# Nanobody replacements against an MmcB-related protein

## The starting design and how it sits

The starting design is a 118-residue nanobody set against a DNA repair protein MmcB-related protein from Alphaproteobacteria. Every structure and outcome here is computed, not measured.

Target sequence: MEQTDVMSLDDTASAANPRIDDAQALMRGAARLLWHMGFSAIPEFILPDGRRADLAALGRKGEIIIVEIKSGIADFRADSKWTNYAGYCDRLYFAVSERFPRDVIPDDAGLIIADGFGGAIIRESPVLTLAPARRKALTLRFARAAADRLMRVGEPGTDTSPASA

Starting nanobody: QVQLVETGGGLVQAGGSLRLSCATSGFTISTKYLGWYRQAPGKERELVASILSGGRPYYADSVKGRFTISRDNAKNTISLEMNSLKPDDTAVYYCNIQSISLDGGDNWGQGTQVTVSS

In silico complex, binder last:
């Protein structure tokens, strides 16, 4: 049982605590925000180059949004791959907690402040260039990923993702 | 038809206070994420404060501790109380539903001018 740091959650008790992962709370809040704005979001979306986005969302008119969850400054400094997502979306946001030091976040990406209940877009993302052929491929990949995950929920015991065609 | 109308702007000396109001119609205010935005000349519009459906507020760093957003569901209004105003707060202030749009969106009202003199 790790719960030993001074900065750990004082109101958490044991390893069985169901809600001690700040990244999961940020994920839920960001997803709820996107859903209220009319987007469909899935976590851990695998891009055509094999990279995994924390959240990907698809809008009613084909808008593609990527959100990268940063729960701490060490997480952000260690993860320089955010620039690699810019070619796979119309807008890119970082989602952080209200206590996150915002001045380390690049000026050329959007900013979401979130918690487990929702969030707000504090800084708009610029509109990024997304090639039409790539938009089509991403939309199909999103649809297939969502459909495959839905089938796994209805088919207990199929934890391993099948090889894509 | 969704409508949002801003009032309460004006001229105030630095250090002063203003209270903005946003009258809304055409939707249930508690079901939307609403925000106050501002746009200074030559700058892009920025979110200043937001309020979630559950009532939890979020603020831009530049106004945190000075501005307070509130919502009155019975009156279909949101408000922005602005204290300790600075010349840098000078802008046209708008309220709107938070959204992501690639086409720029044209739902913005006329806004209300806030001018803070030094």
């Amino acid at each position: 049982m790790e719960q030993t740091d001074v900065m750990s959650l004082d109101d958490t008790a044991s390893a069985a605590n169901p809600r001690i992962d700040d990244a999961q709370a940020l994920m839920r809040g960001a997803a709820r925000l996107l859903w209220h704005m009319g987007f469909s979001a899935i976590p851990e979306f695998i891009l055509p180059d094999g990279r995994r986005a924390d959240l990907a969302a698809l809008g009613r008119k084909g808008e593609i949004i990527i959100v990268e969850i940063k729960s701490g400054i060490a997480d952000f400094r260690a993860d320089s791959k955010w620039t690699n997502y810019a070619g796979y979306c119309d807008r890119l946001y970082f989602a952080v907690s209200e206590r996150f030091p915002r001045d380390v976040i690049p000026d050329d990406a959007g900013l979401i402040i979130a918690d487990g209940f929702g969030g707000a877009i504090i800084r708009e993302s610029p509109v990024l260039t997304l090639a039409p052929a790539r938009r089509k491929a991403l939309t199909l990949r999103f649809a297939r990923a969502a459909a495959d995950r839905l089938m796994r929920v209805g088919e207990p015991g199929t934890d391993t993702s099948p090889a894509s065609a | 038809q969704v409508q949002l109308v801003e009032t309460g702007g004006g001229l105030v000396q630095a250090g002063g206070s203003l209270r903005l109001s946003c009258a809304t119609s055409g939707f249930t205010i508690s079901t939307k994420y609403l925000g106050w935005y501002r746009q200074a000349p030559g700058k892009e519009r920025e979110l200043v404060a937001s309020i979630l459906s559950g009532g939890r507020p979020y603020y831009a760093d530049s106004v945190k501790g000075r501005f307070t957003i509130s919502r009155d569901n019975a009156k279909n209004t949101i408000s922005l109380e602005m204290n300790s105003l600075k010349p840098d707060d000078t802008a046209v202030y708008y309220c709107n539903i938070q959204s992501i749009s690639l086409d720029g969106g044209d739902n913005w009202g006329q806004g209300t001018q806030v001018t803070v003199s030094s």

Numbering runs sequentially along each chain, not by an antibody scheme. Every replacement is in the binder and is made on the best design so far.

In the binder's CDR1 loop, Y33 rests against target L33, H36 and G119. In CDR2, L52 touches target G118, R56 forms a salt bridge with target D115, and Y58 lies over target I113, G119 and A120. In CDR3, I100 sits in a hydrophobic patch made of target M37, F39, I65, Y93 and I121. Framework residues D61 and K64 pair with target R102 and E98, respectively.

## CDR2 beside target D115

Assume R56M is introduced. Is binding predicted to drop? Yes, it is. Arginine both touches target D115 and complements its negative charge. Methionine is long but neutral, and the design has no reliable modelled placement, so the missing charge is a plausible cause.

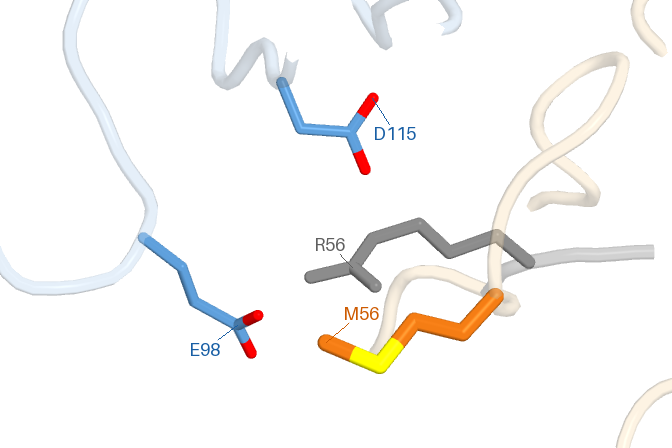
R56M near target E98 and D115, with the old side chain gray, the new one orange and target residues blue. Throughout, dashed lines are the polar contacts of just the one model drawn; the text goes by what most predictions agree on, which may be fewer bonds.

Should we expect Y58L to boost binding? No, expect a decline. Besides packing, Y58 hydrogen-bonds to target D115 and the backbone of target G118. A leucine side chain can make neither bond, which may matter in this arrangement, though its own contacts are uncertain.

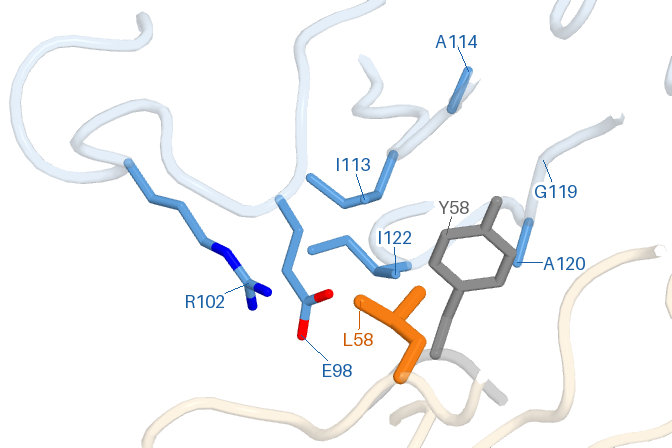
Y58L among target E98, I113, G119, A120 and I122.

## CDR3 and the hydrophobic patch

Does I100Y+S101R make the binder stickier? No, it is predicted to be less sticky. Beforehand, I100 occupies the hydrophobic patch and the S101 backbone hydrogen-bonds to target R91. Both new side chains are bulkier, but with two changes and no trustworthy structure, neither can be singled out.

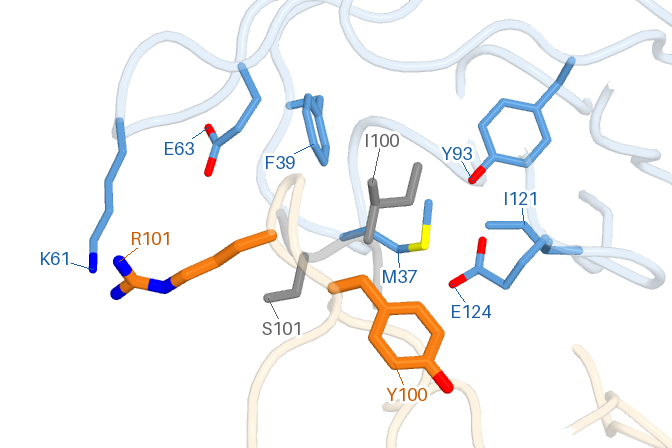
I100Y+S101R laid onto the earlier pose, near target M37, F39, E63 and Y93.

Following I100W, how does the binder compare with the best design so far? It is predicted to bind worse. Tryptophan's contacts cannot be assigned with confidence. It is hydrophobic, like isoleucine, so the likelier difficulty is fitting its broad rings among target M37, F39 and Y93.

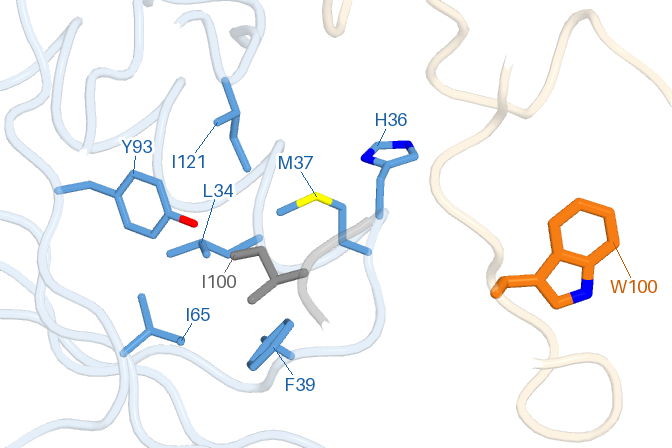
I100W laid onto the earlier pose, among target M37, F39, I65, Y93 and I121.

## The loops around target D115 to A120

Does Y33H help or hurt? It hurts predicted binding. Tyrosine spans from target L33 and H36, on a helix, to target G119, on a strand. The smaller, more polar histidine may cover that surface less well, but the model leaves its position unresolved.

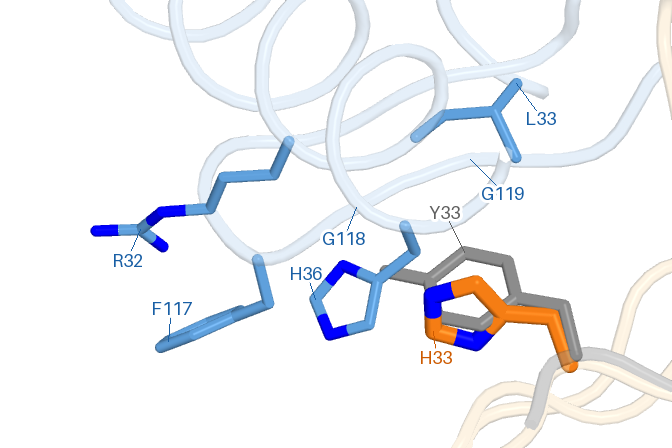
Y33H laid onto the earlier pose, beside target L33, H36 and G119.

Suppose R56I is made. Is binding predicted to fall? Yes. Isoleucine is short, branched and uncharged, so it cannot reproduce the salt bridge to target D115. No dependable arrangement emerges to show what it does instead.

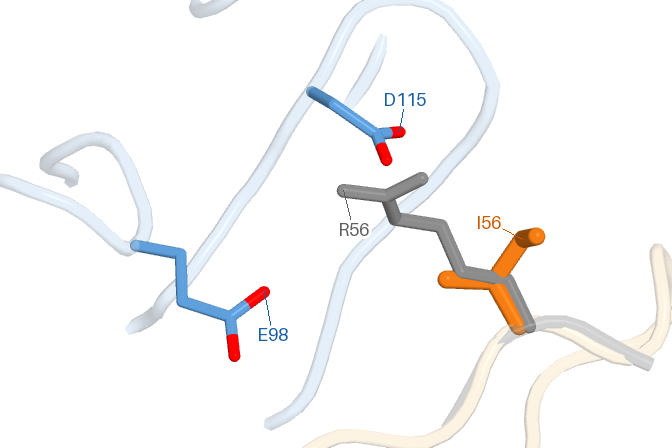
R56I laid onto the earlier pose, near target E98 and D115.

Is Y58D likely to strengthen binding? No, weaker binding is expected, and the binder's placement is uncertain. Aspartate gives up the ring that covers target I113, G119 and A120. It may also bring a negative charge unfavorably close to target D115.

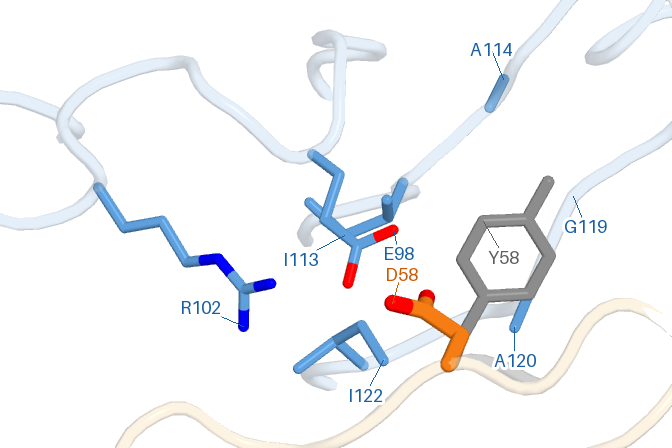
Y58D laid onto the earlier pose, near target E98, I113, G119 and A120.

Does R56L make the binder hold more tightly? No, the predicted hold is weaker, with no clear docking position. Leucine fares as methionine and isoleucine do, suggesting that hydrophobic bulk, whatever its shape, is a poor substitute for arginine's charge beside target D115.

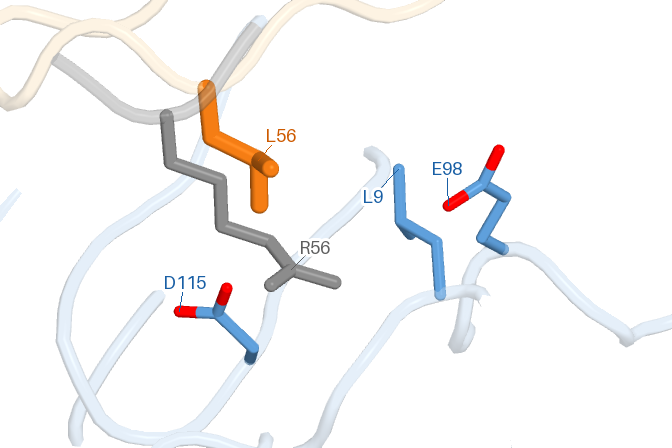
R56L with target L9, E98 and D115.

After L52V+S101F, how does binding compare? It is predicted to be worse, so the starting design remains the best so far. Valine shortens the side chain touching target G118, while phenylalanine adds bulk where the binder's backbone meets target R91. The new contacts are too uncertain to explain the loss, and either replacement could be responsible.

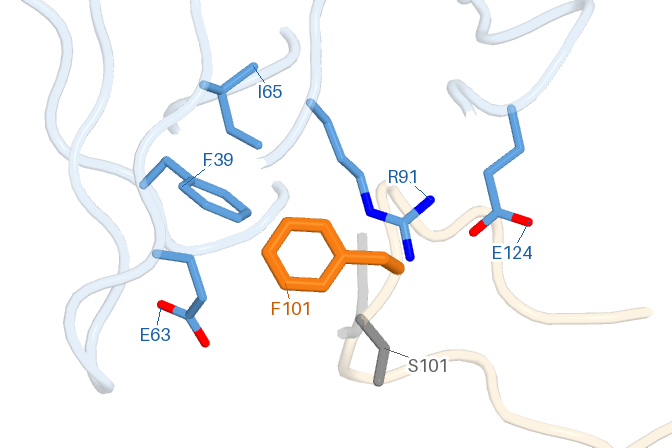
S101F near target F39, E63, I65 and R91.

Does L52N help or hurt? It helps predicted binding and is carried forward. Leucine simply leans on target G118, whereas asparagine hydrogen-bonds to the backbone of target F117. Binder R56 also gains contact with that phenylalanine. Accessible backbone offers polar partners, which probably explains why an amide suits this spot.

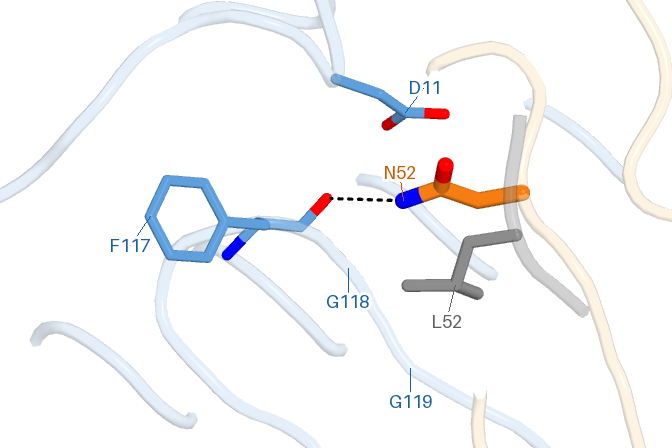
L52N beside target F117, G118 and G119.

Assume R56M is introduced with N52 in place. Is binding predicted to drop? Yes, sharply. Arginine now lies against target F117 as well as pairing with target D115. The methionine design cannot be placed reliably, and the result again points to the value of the charge.

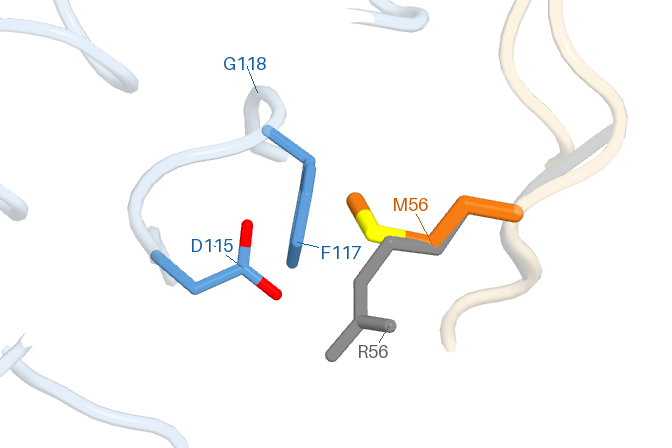
R56M laid onto the earlier pose, by target D115, F117 and G118.

Should we expect Y58L to boost binding in the N52 design? No, expect a large decline. Here tyrosine hydrogen-bonds to target D115 and the backbones of target G118 and G119, and also touches target A120. Losing that network is a reasonable explanation, although leucine's position is unresolved.

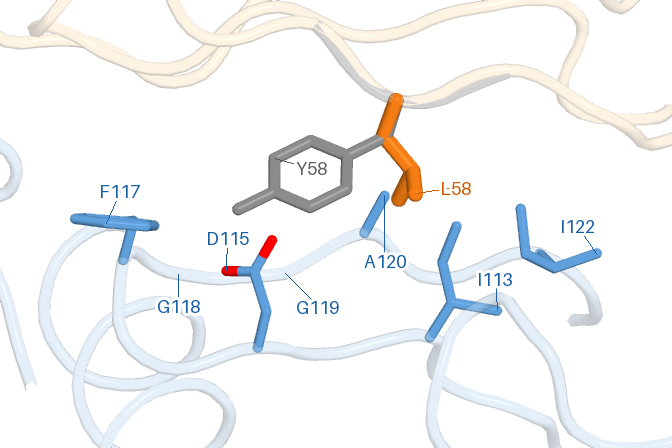
Y58L laid onto the earlier pose, near target D115, G118, G119 and A120.

Does Y33T+Y58L make the binder stickier? Yes, far stickier by prediction, and both replacements are carried forward. The binder shifts on the target. Where Y33 rests on target L33 and H36, T33 hydrogen-bonds to the backbone of target G119 and touches target A120. L58 trades tyrosine's hydrogen bonds for packing against target E98, I113 and I122.

Other contacts move too. Binder T31 and K32 engage target H36, and binder N52 switches its hydrogen bond from target F117 to target D115. Binder R56 leaves target F117, and binder D61 loses its salt bridge to target R102. Since Y58L alone is unfavorable, the smaller T33 may permit a pose that suits leucine. Y33T is never tried alone, so the gain belongs to the pair.

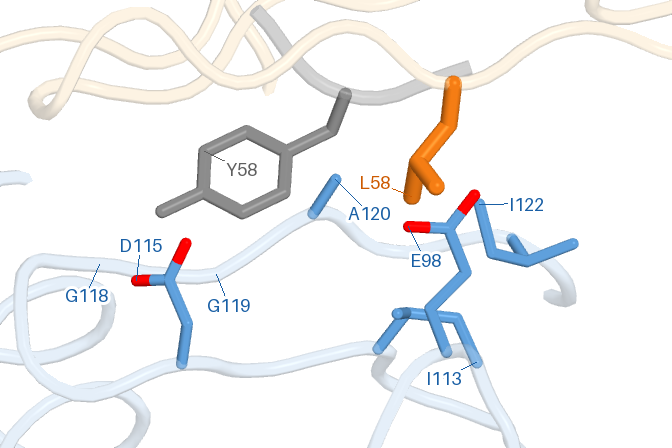
Y58L with target E98, I113, D115 and I122.

## The hydrophobic patch and its surroundings

Following I100F, how does the binder compare with the best design so far? It is predicted to bind far worse. Phenylalanine keeps isoleucine's partners, adds target L33, L34, I65 and I112, and makes a backbone hydrogen bond to target R91. Meanwhile, binder N52 loses contact with target G119. These contacts alone do not explain the large drop, though a poor fit for aromatic rings would agree with the tryptophan and tyrosine designs.

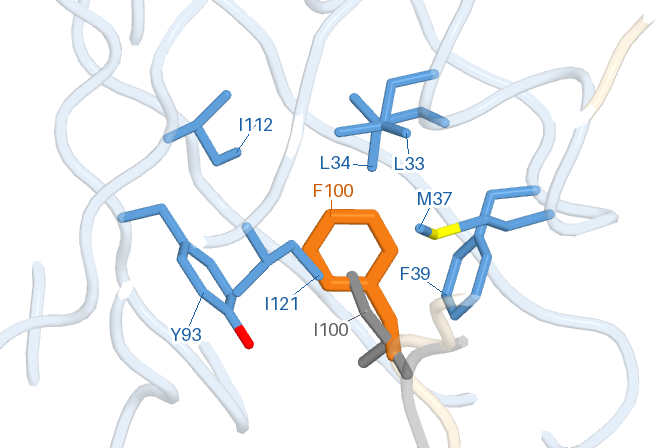
I100F among target L33, L34, M37, F39, Y93 and I121.

Does S50P help or hurt? It helps computed binding and is carried forward. Serine only grazes target A120 and I122, while proline settles against target A120. Its nonpolar ring may suit that small hydrophobic surface and stiffen the binder's backbone. The gain comes even though binder R56 loses its salt bridge to target D115.

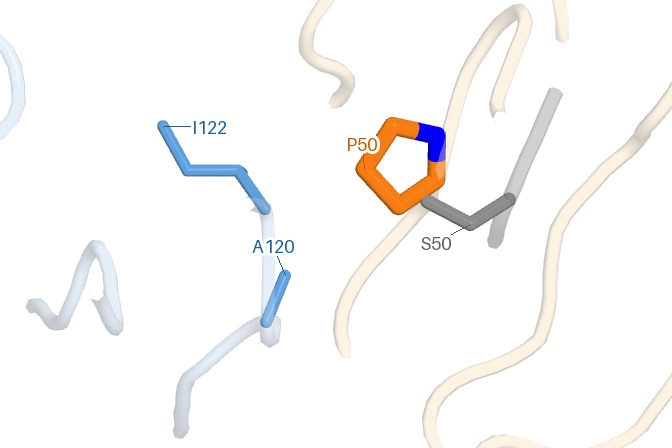
S50P beside target A120 and I122.

## Polar contacts at target K61 and D115

Suppose D103N is made. Is binding predicted to drop? No, it is predicted to stay about level, and D103 is kept. Aspartate forms a salt bridge with target K61, while neutral asparagine finds no lasting partner. That bridge apparently contributes little overall.

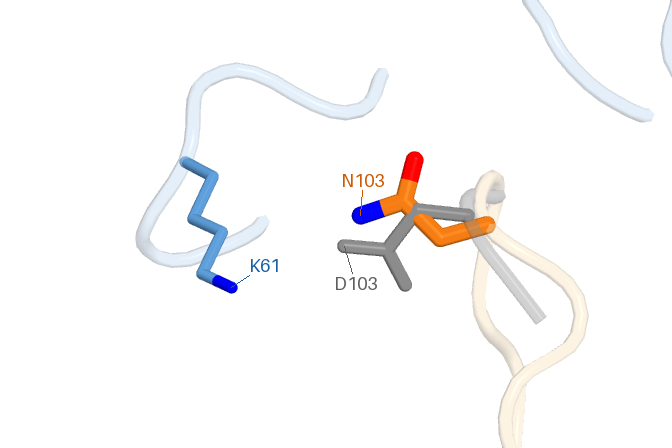
D103N near target K61.

Should we expect N52Y to boost binding? No, expect little change, so N52 stays. Like asparagine, tyrosine hydrogen-bonds to target D115 and lies against target G118 and G119. It adds packing with target D115 and A120, but binder S53 loses its hydrogen bond to the backbone of target F117. These effects may roughly cancel.

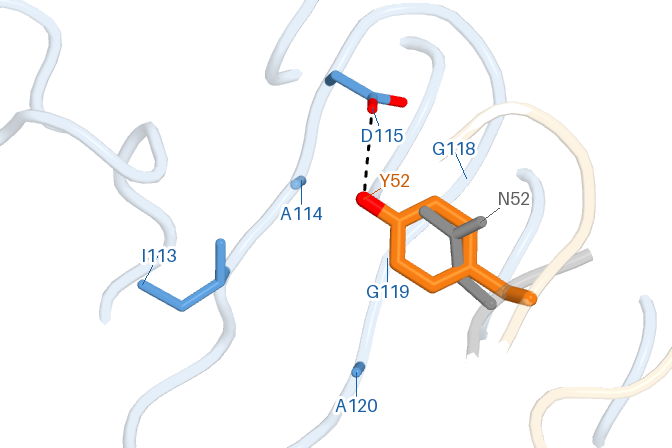
N52Y with target D115, G118, G119 and A120.

## The whole interface

The best design overall carries Y33T+S50P+L52N+Y58L. It is predicted to bind far better than the start, and its interface is modelled with confidence.

Final nanobody: QVQLVETGGGLVQAGGSLRLSCATSGFTISTKTLGWYRQAPGKERELVAPINSGGRPLYADSVKGRFTISRDNAKNTISLEMNSLKPDDTAVYYCNIQSISLDGGDNWGQGTQVTVSS

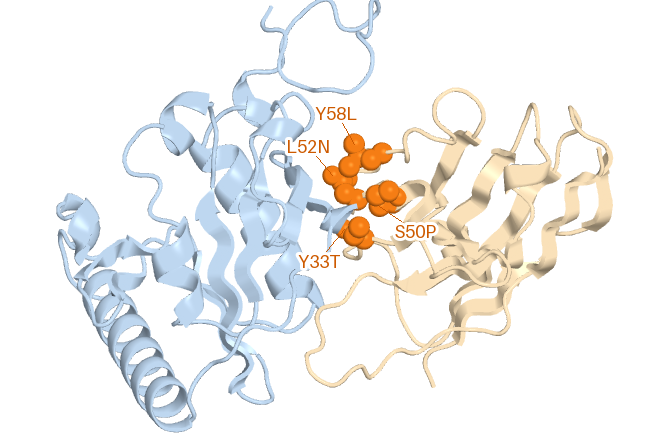
The final complex, with the target pale blue, the binder pale orange and side chains that differ from the start as orange spheres.

At the target's hydrophobic patch, the predictions favor the branched, aliphatic isoleucine at binder position 100. Along target D115 to I121, they favor hydrogen-bonding partners, often for the backbone: binder T33, S53 and Q98 supply these, along with asparagine or tyrosine at 52. Compact nonpolar packing completes the fit, with binder P50 on target A120 and binder L58 on target I113, provided T33 accompanies it. They also favor keeping the positive charge of binder R56, which pairs with target E98 in the final design.

The predictions argue against aromatic rings at binder position 100, neutral hydrophobic side chains at 56, histidine at 33, and replacing Y58 on its own with leucine or aspartate.